# Designing a minibinder for Bcl-2-like protein 10

Target, Bcl-2-like protein 10: MADALRLRTACVLTDYLEYCARVPGSAPRPPSTPEAAVLRSVATHLRQRYQHVWSHYRGYRGNRIELVTQVAHETLHGSRSPTWGRVVALVTFAGTLLERPPRGHTLALKEREADVERDCQSLVALLCDWLTGQHGAWLQAQGGWDGFCHFFTPALMSWRRLLVQVILSYFTATILTYLWTKLS

Starting binder: MSAEERRRKIEELKELLEGFREKRRNGEPDDDDDFFDLYFDADRFIEIIVEGILKFFEKQAEEDEQ

Predicted starting complex, target first:
Amino acid sequence: MADALRLRTACVLTDYLEYCARVPGSAPRPPSTPEAAVLRSVATHLRQRYQHVWSHYRGYRGNRIELVTQVAHETLHGSRSPTWGRVVALVTFAGTLLERPPRGHTLALKEREADVERDCQSLVALLCDWLTGQHGAWLQAQGGWDGFCHFFTPALMSWRRLLVQVILSYFTATILTYLWTKLS
Amino acid sequence: MSAEERRRKIEELKELLEGFREKRRNGEPDDDDDFFDLYFDADRFIEIIVEGILKFFEKQAEEDEQ
Repeated sequence: MADALRLRTACVLTDYLEYCARVPGSAPRPPSTPEAAVLRSVATHLRQRYQHVWSHYRGYRGNRIELVTQVAHETLHGSRSPTWGRVVALVTFAGTLLERPPRGHTLALKEREADVERDCQSLVALLCDWLTGQHGAWLQAQGGWDGFCHFFTPALMSWRRLLVQVILSYFTATILTYLWTKLS
Repeated sequence: MSAEERRRKIEELKELLEGFREKRRNGEPDDDDDFFDLYFDADRFIEIIVEGILKFFEKQAEEDEQ
């Protein structure tokens, strides 16, 4: 059970962080699991909403592992239980650090690609150990990654889409009823 | 990273944090009874991230002064 949750967590984080670390201009791979798709969606919304904050750290060249370690520590300051919002914010920040600049030059780019791939693997390990080790009980209590999907649910977006469809159906039925009475 | 560049980043992060705190003090956006109210609280999550980044650079600055 704990091994399965750890593997699932590693898969979700790998999917997202590799997506962030992809070569600019390459077609992104489709998400490997429903939870990976949800994570990409929520993280993209956070990145767009807070672009001013995240843009300063795109392509960060310092020690990504040390920085994320410090930020992860501060995220849970005071021994508070994590929340899905804090988890996603931390993961979004880690992904931002792995984003590559547009293609430019030469051998320096090749060395940076190796650093990004290594840091991606290290960040997956760091965050996975953090979530399934220190916070494994919390993660399990939330229902794991099924709970994650429910928390950030497409149901909210489906609810809005459903409301629009109900409203449009009502107007359509009203129009058809009117035409029916006029033509009959 | 130069000490001057680090100082500038520290100041930028402090200004960013104050902006989040002032926005919270000045009240709510008008509305947002949407389930994405979690994103309305997202300022708190981002503020915590920025605090962590600030502490990281402040520790580096202190180490450089010793």

The largely helical target site combines hydrophobic residues (L46, V53, L90, F93), tyrosines (Y50, Y57) and charges (R49, E66, R86). All structures and outcomes here are computed; none is measured. Each trial mutates the incumbent, the best binder so far.

## Trial 1

Problem: How does R44S + F57I rate for binding?

Solution: Harmful, by prediction. In binder helix 3, S44 removes a like charge near target R80, while I57 only grazes target Y57. Binder L16 and F20 lose target V53, which may outweigh the electrostatic relief.

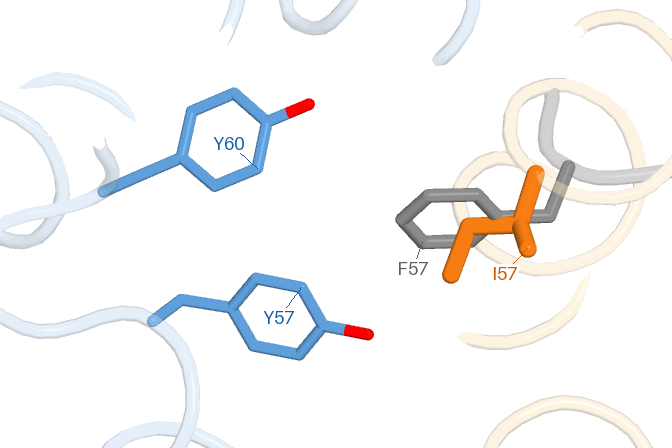
F57I beside target Y57 and Y60, with the old side chain gray, the new orange and target residues blue. These views use one predicted model apiece and draw its polar contacts as dashes; a bond that most other predictions lack is treated as absent in the text.

## Trial 2

Problem: How would L13W + F20L + F36P + L38N change engagement?

Solution: Predicted engagement weakens. In binder helix 1, W13 gains packing against target Y57, but the smaller L20 loses target Y50, a possible cause. In helix 2, P36 gives up target H45 and M157; position 38 still has no lasting contact.

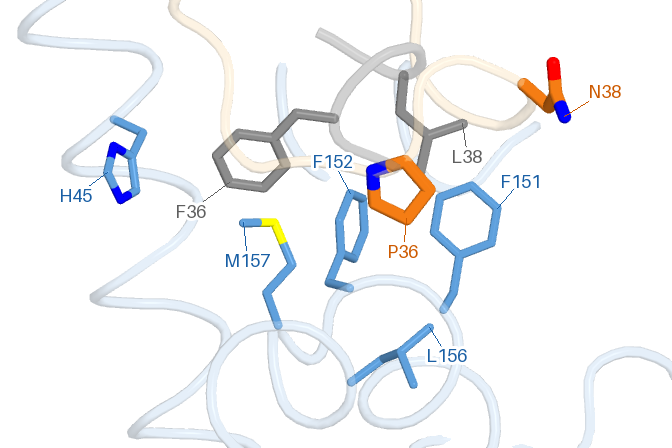
F36P + L38N near target H45, F151 and M157.

## Trial 3

Problem: If the incumbent acquires E12P + F35M + F45Y + I46S, which way does binding move?

Solution: Far downward, in the prediction. Small, polar S46 keeps target Y50 but loses V53 and W54, and P12, though touching target H56, may distort helix 1. M35 trades target L156 for S158. Y45's new hydrogen bond to target T83 apparently cannot compensate.

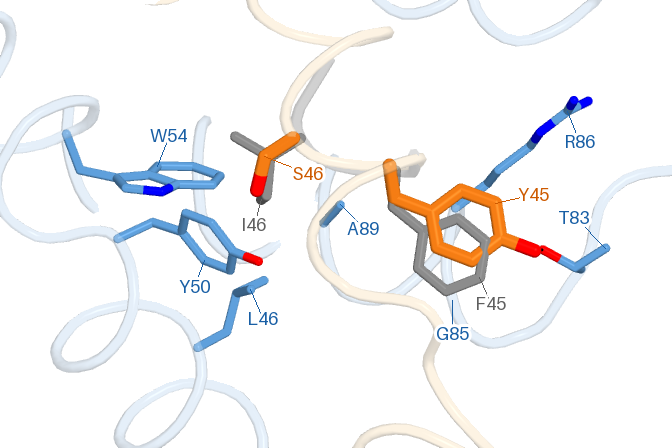
F45Y + I46S among target Y50, W54, T83 and R86.

## Trial 4

Problem: How does F20Q + F57L rate for binding?

Solution: Predicted to be harmful. Polar Q20 abandons target Y50 and V53, where phenylalanine offered a broad hydrophobic face. Position 57 is marginal before and after, so F20Q is the likelier cause.

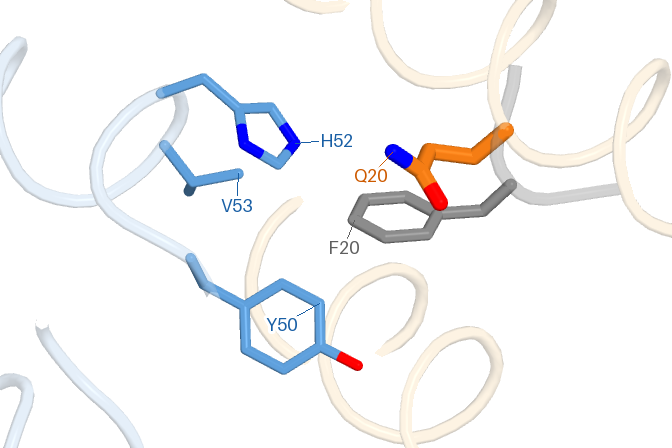
F20Q beside target Y50, H52 and V53.

## Trial 5

Problem: How would F40D + G52M change engagement?

Solution: Modelled engagement weakens sharply. No reliable bound arrangement emerges, so contacts cannot explain it. Binder G52, in helix 3, lies just against target Q70, V71 and E74, where methionine may not fit. Loop residue F40 has no persistent target contact to lose.

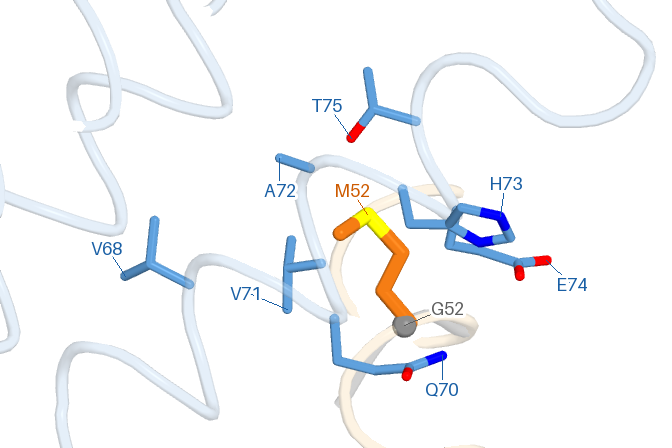
G52M laid onto the earlier design's pose, near target Q70, V71 and E74.

## Trial 6

Problem: If the incumbent acquires L16Q + F36P, which way does binding move?

Solution: Predicted binding stays about flat. Q16 merely brushes target V53, where leucine nestled, and P36 lets go of target H45 and M157. These contacts seem dispensable here, suggesting F36P alone does not explain trial 2.

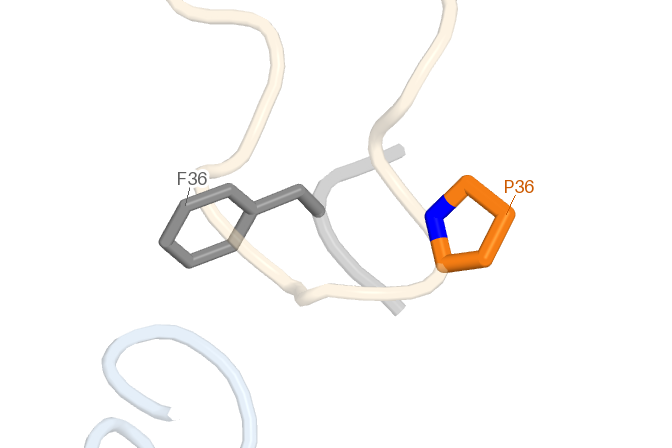
F36P with the old binder laid onto the new pose, and no target residue close enough to draw.

## Trial 7

Problem: How does F36L + A42P + I46M + F56Y rate for binding?

Solution: About neutral, by prediction. L36 exchanges target M157 for L46, P42 keeps target Y50, and M46 preserves isoleucine's hydrophobic contacts. In helix 3, Y56's hydroxyl adds a hydrogen bond to target E66, without evident net benefit.

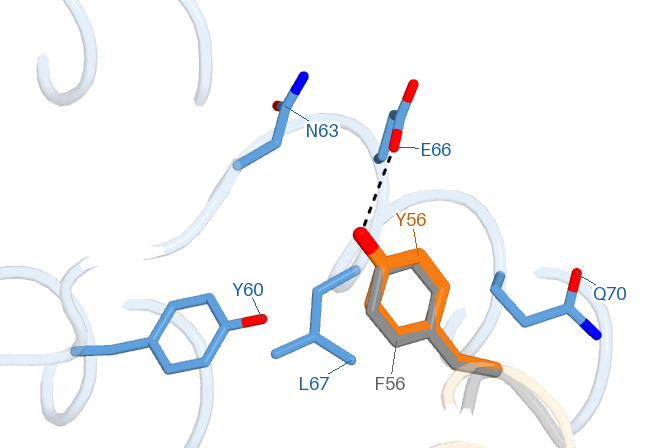
F56Y beside target E66, L67 and Q70.

## Trial 8

Problem: How would E12I + L13T change engagement?

Solution: Predicted engagement strengthens, making this the incumbent. I12 lies against target H56, where glutamate had no stable contact. T13 hydrogen-bonds to target Y57, which leucine only skimmed. Binder K9 also bonds to target H56's backbone, so helix 1 seems better anchored.

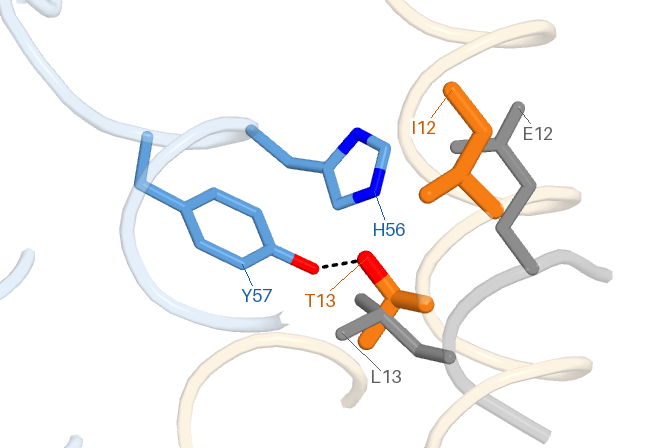
E12I + L13T beside target H56 and Y57.

## Trial 9

Problem: If the incumbent acquires F20A + F56Y, which way does binding move?

Solution: Downward, as modelled. Y56 again bonds to target E66, but alanine cannot reach target Y50 and V53, and binder I46 loses V53 too. Removing F20's ring plausibly loosens this hydrophobic cluster.

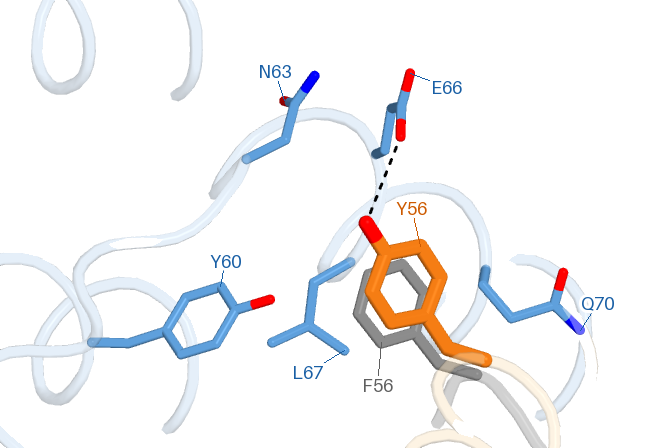
F56Y near target Y60, E66 and Q70.

## Trial 10

Problem: How does F35L + Q60L rate for binding?

Solution: Predicted to be roughly neutral. In helix 2, L35 surrenders phenylalanine's packing with target A155 and L156, while binder position 60 stays peripheral. Binder D34's new hydrogen bond to target H45 may offset the loss.

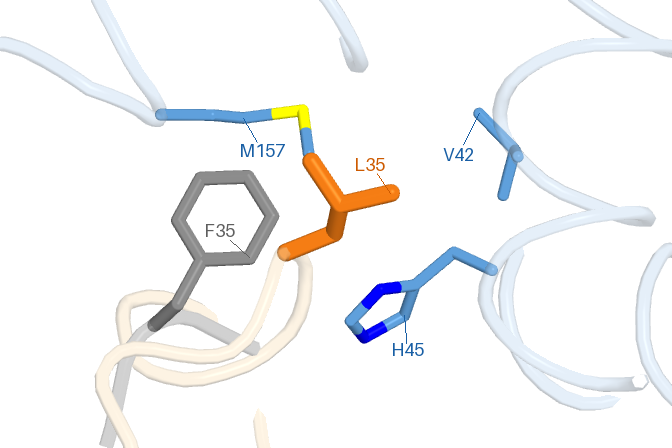
F35L near target V42, H45 and M157, with the old binder laid onto the new pose.

## Trial 11

Problem: How would Y39K + F45D change engagement?

Solution: Computed engagement strengthens, and both mutations join the incumbent. D45, in helix 3, keeps phenylalanine's contacts with target G85 and R86 and adds a salt bridge to that arginine. In helix 2, K39 meets target F151 instead of P154 and A155. Charge pairing is a plausible reason, but neither mutation is tested alone.

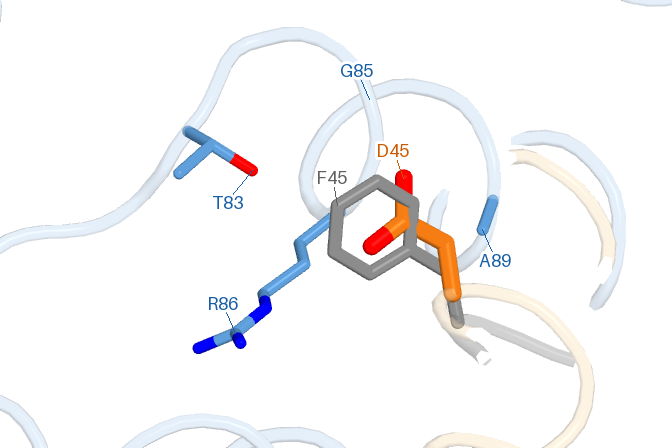
F45D beside target G85 and R86.

## Trial 12

Problem: If the incumbent acquires L16M + L38Q + F56Y + K59G, which way does binding move?

Solution: Essentially nowhere, in the prediction. M16 matches leucine's contacts with target V53, H56 and Y57. Y56 gains the bond to target E66 but loses target Y60. Q38 stays off the interface, and G59 gives up only a glancing touch with target Q70.

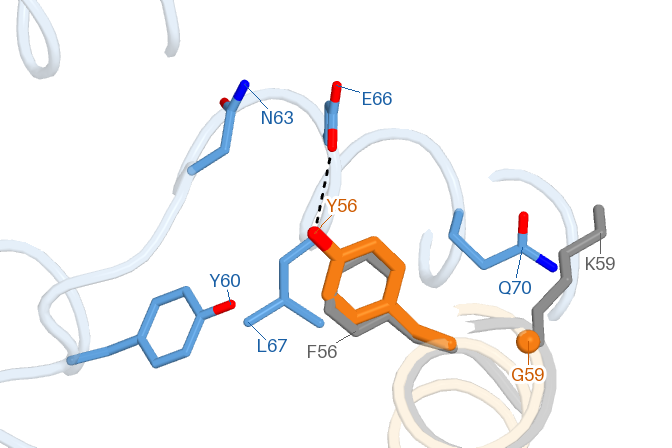
F56Y + K59G near target E66, L67 and Q70.

## Trial 13

Problem: How does R7Q + F36L + L38Q + F56Y rate for binding?

Solution: Beneficial, by prediction; this becomes the incumbent. L36 keeps target V42, H45 and L46 and adds F152, while binder D34 settles against target H45 and R49. Y56 bonds to target E66; Q7 and Q38 make no lasting contact. Helix 2 may fit better, though F36L and F56Y also appear in neutral trial 7.

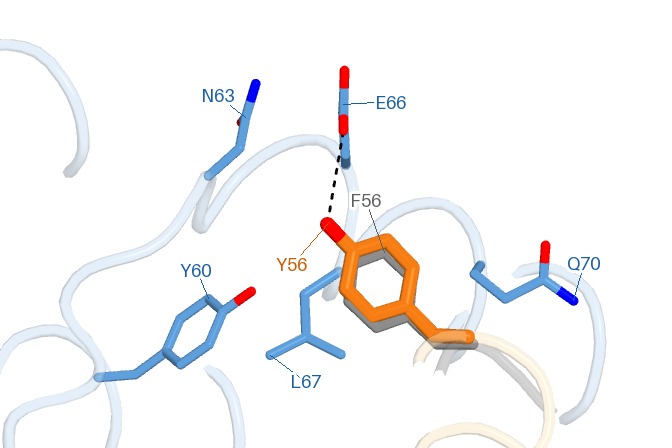
F56Y among target N63, E66, L67 and Q70.

## Trial 14

Problem: How would K9R + F40M change engagement?

Solution: Predicted engagement is about unchanged. R9 keeps the bond to target H56's backbone and adds target Y60. Binder F40 now sits against target L46, G85 and F152; M40 retains these and adds V88. Similar chemistry apparently does a similar job.

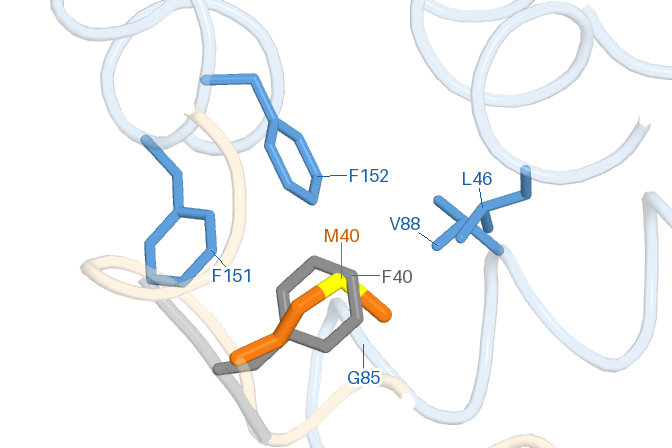
F40M among target L46, V88 and F152.

## Trial 15

Problem: If the incumbent acquires T13V + F20Y + D34P + D43E, which way does binding move?

Solution: Downward, as computed. V13 lacks the hydroxyl that bonded to target Y57. Y20 bonds to target H52 but leaves Y50. Loop residue P34 loses target H45, and both P34 and E43 forfeit salt bridges to target R49. Any of these losses could contribute.

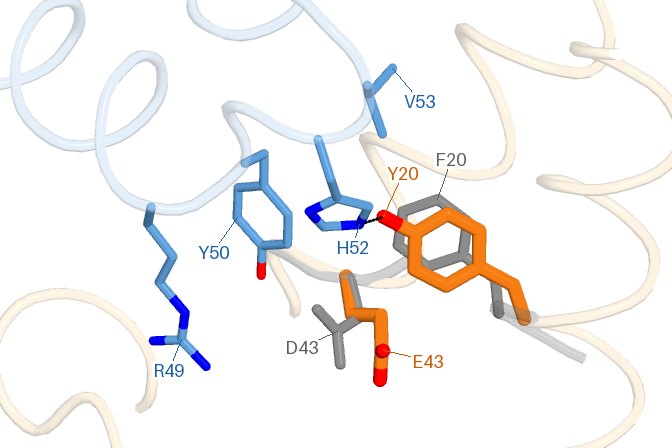
F20Y + D43E near target R49, Y50 and H52.

## What the target wants

The best design, from trial 13, carries R7Q + E12I + L13T + F36L + L38Q + Y39K + F45D + F56Y. Its predicted binding is far better than the start's, with a confidently modelled interface.

Final binder: MSAEERQRKIEITKELLEGFREKRRNGEPDDDDDFLDQKFDADRDIEIIVEGILKYFEKQAEEDEQ

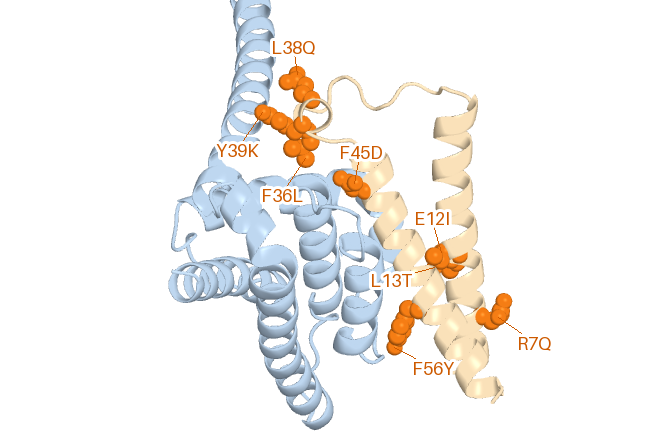
The final complex, with the target pale blue, the binder pale orange and side chains differing from the start as orange spheres.

The predictions favor a hydrophobic center: binder F20 against target Y50 and V53, isoleucine or methionine at 46 against target W54, and I49 and I53 against target F93. Hydrophobic residues also suit binder 12, beside target H56, and 36 and 40, beside target L46 and F152.

Around this center, they favor matched polar groups: binder T13 for target Y57, D34 and D43 for target R49, and D45 for target R86. Binder 56 accepts phenylalanine or tyrosine.

They argue against replacing binder F20, since every variant doing so fares worse, and against stripping the acids facing target R49. Small polar residues at binder 46, proline at 12, charge at 40 and bulk at 52 are also suspect, although each appears only alongside other mutations.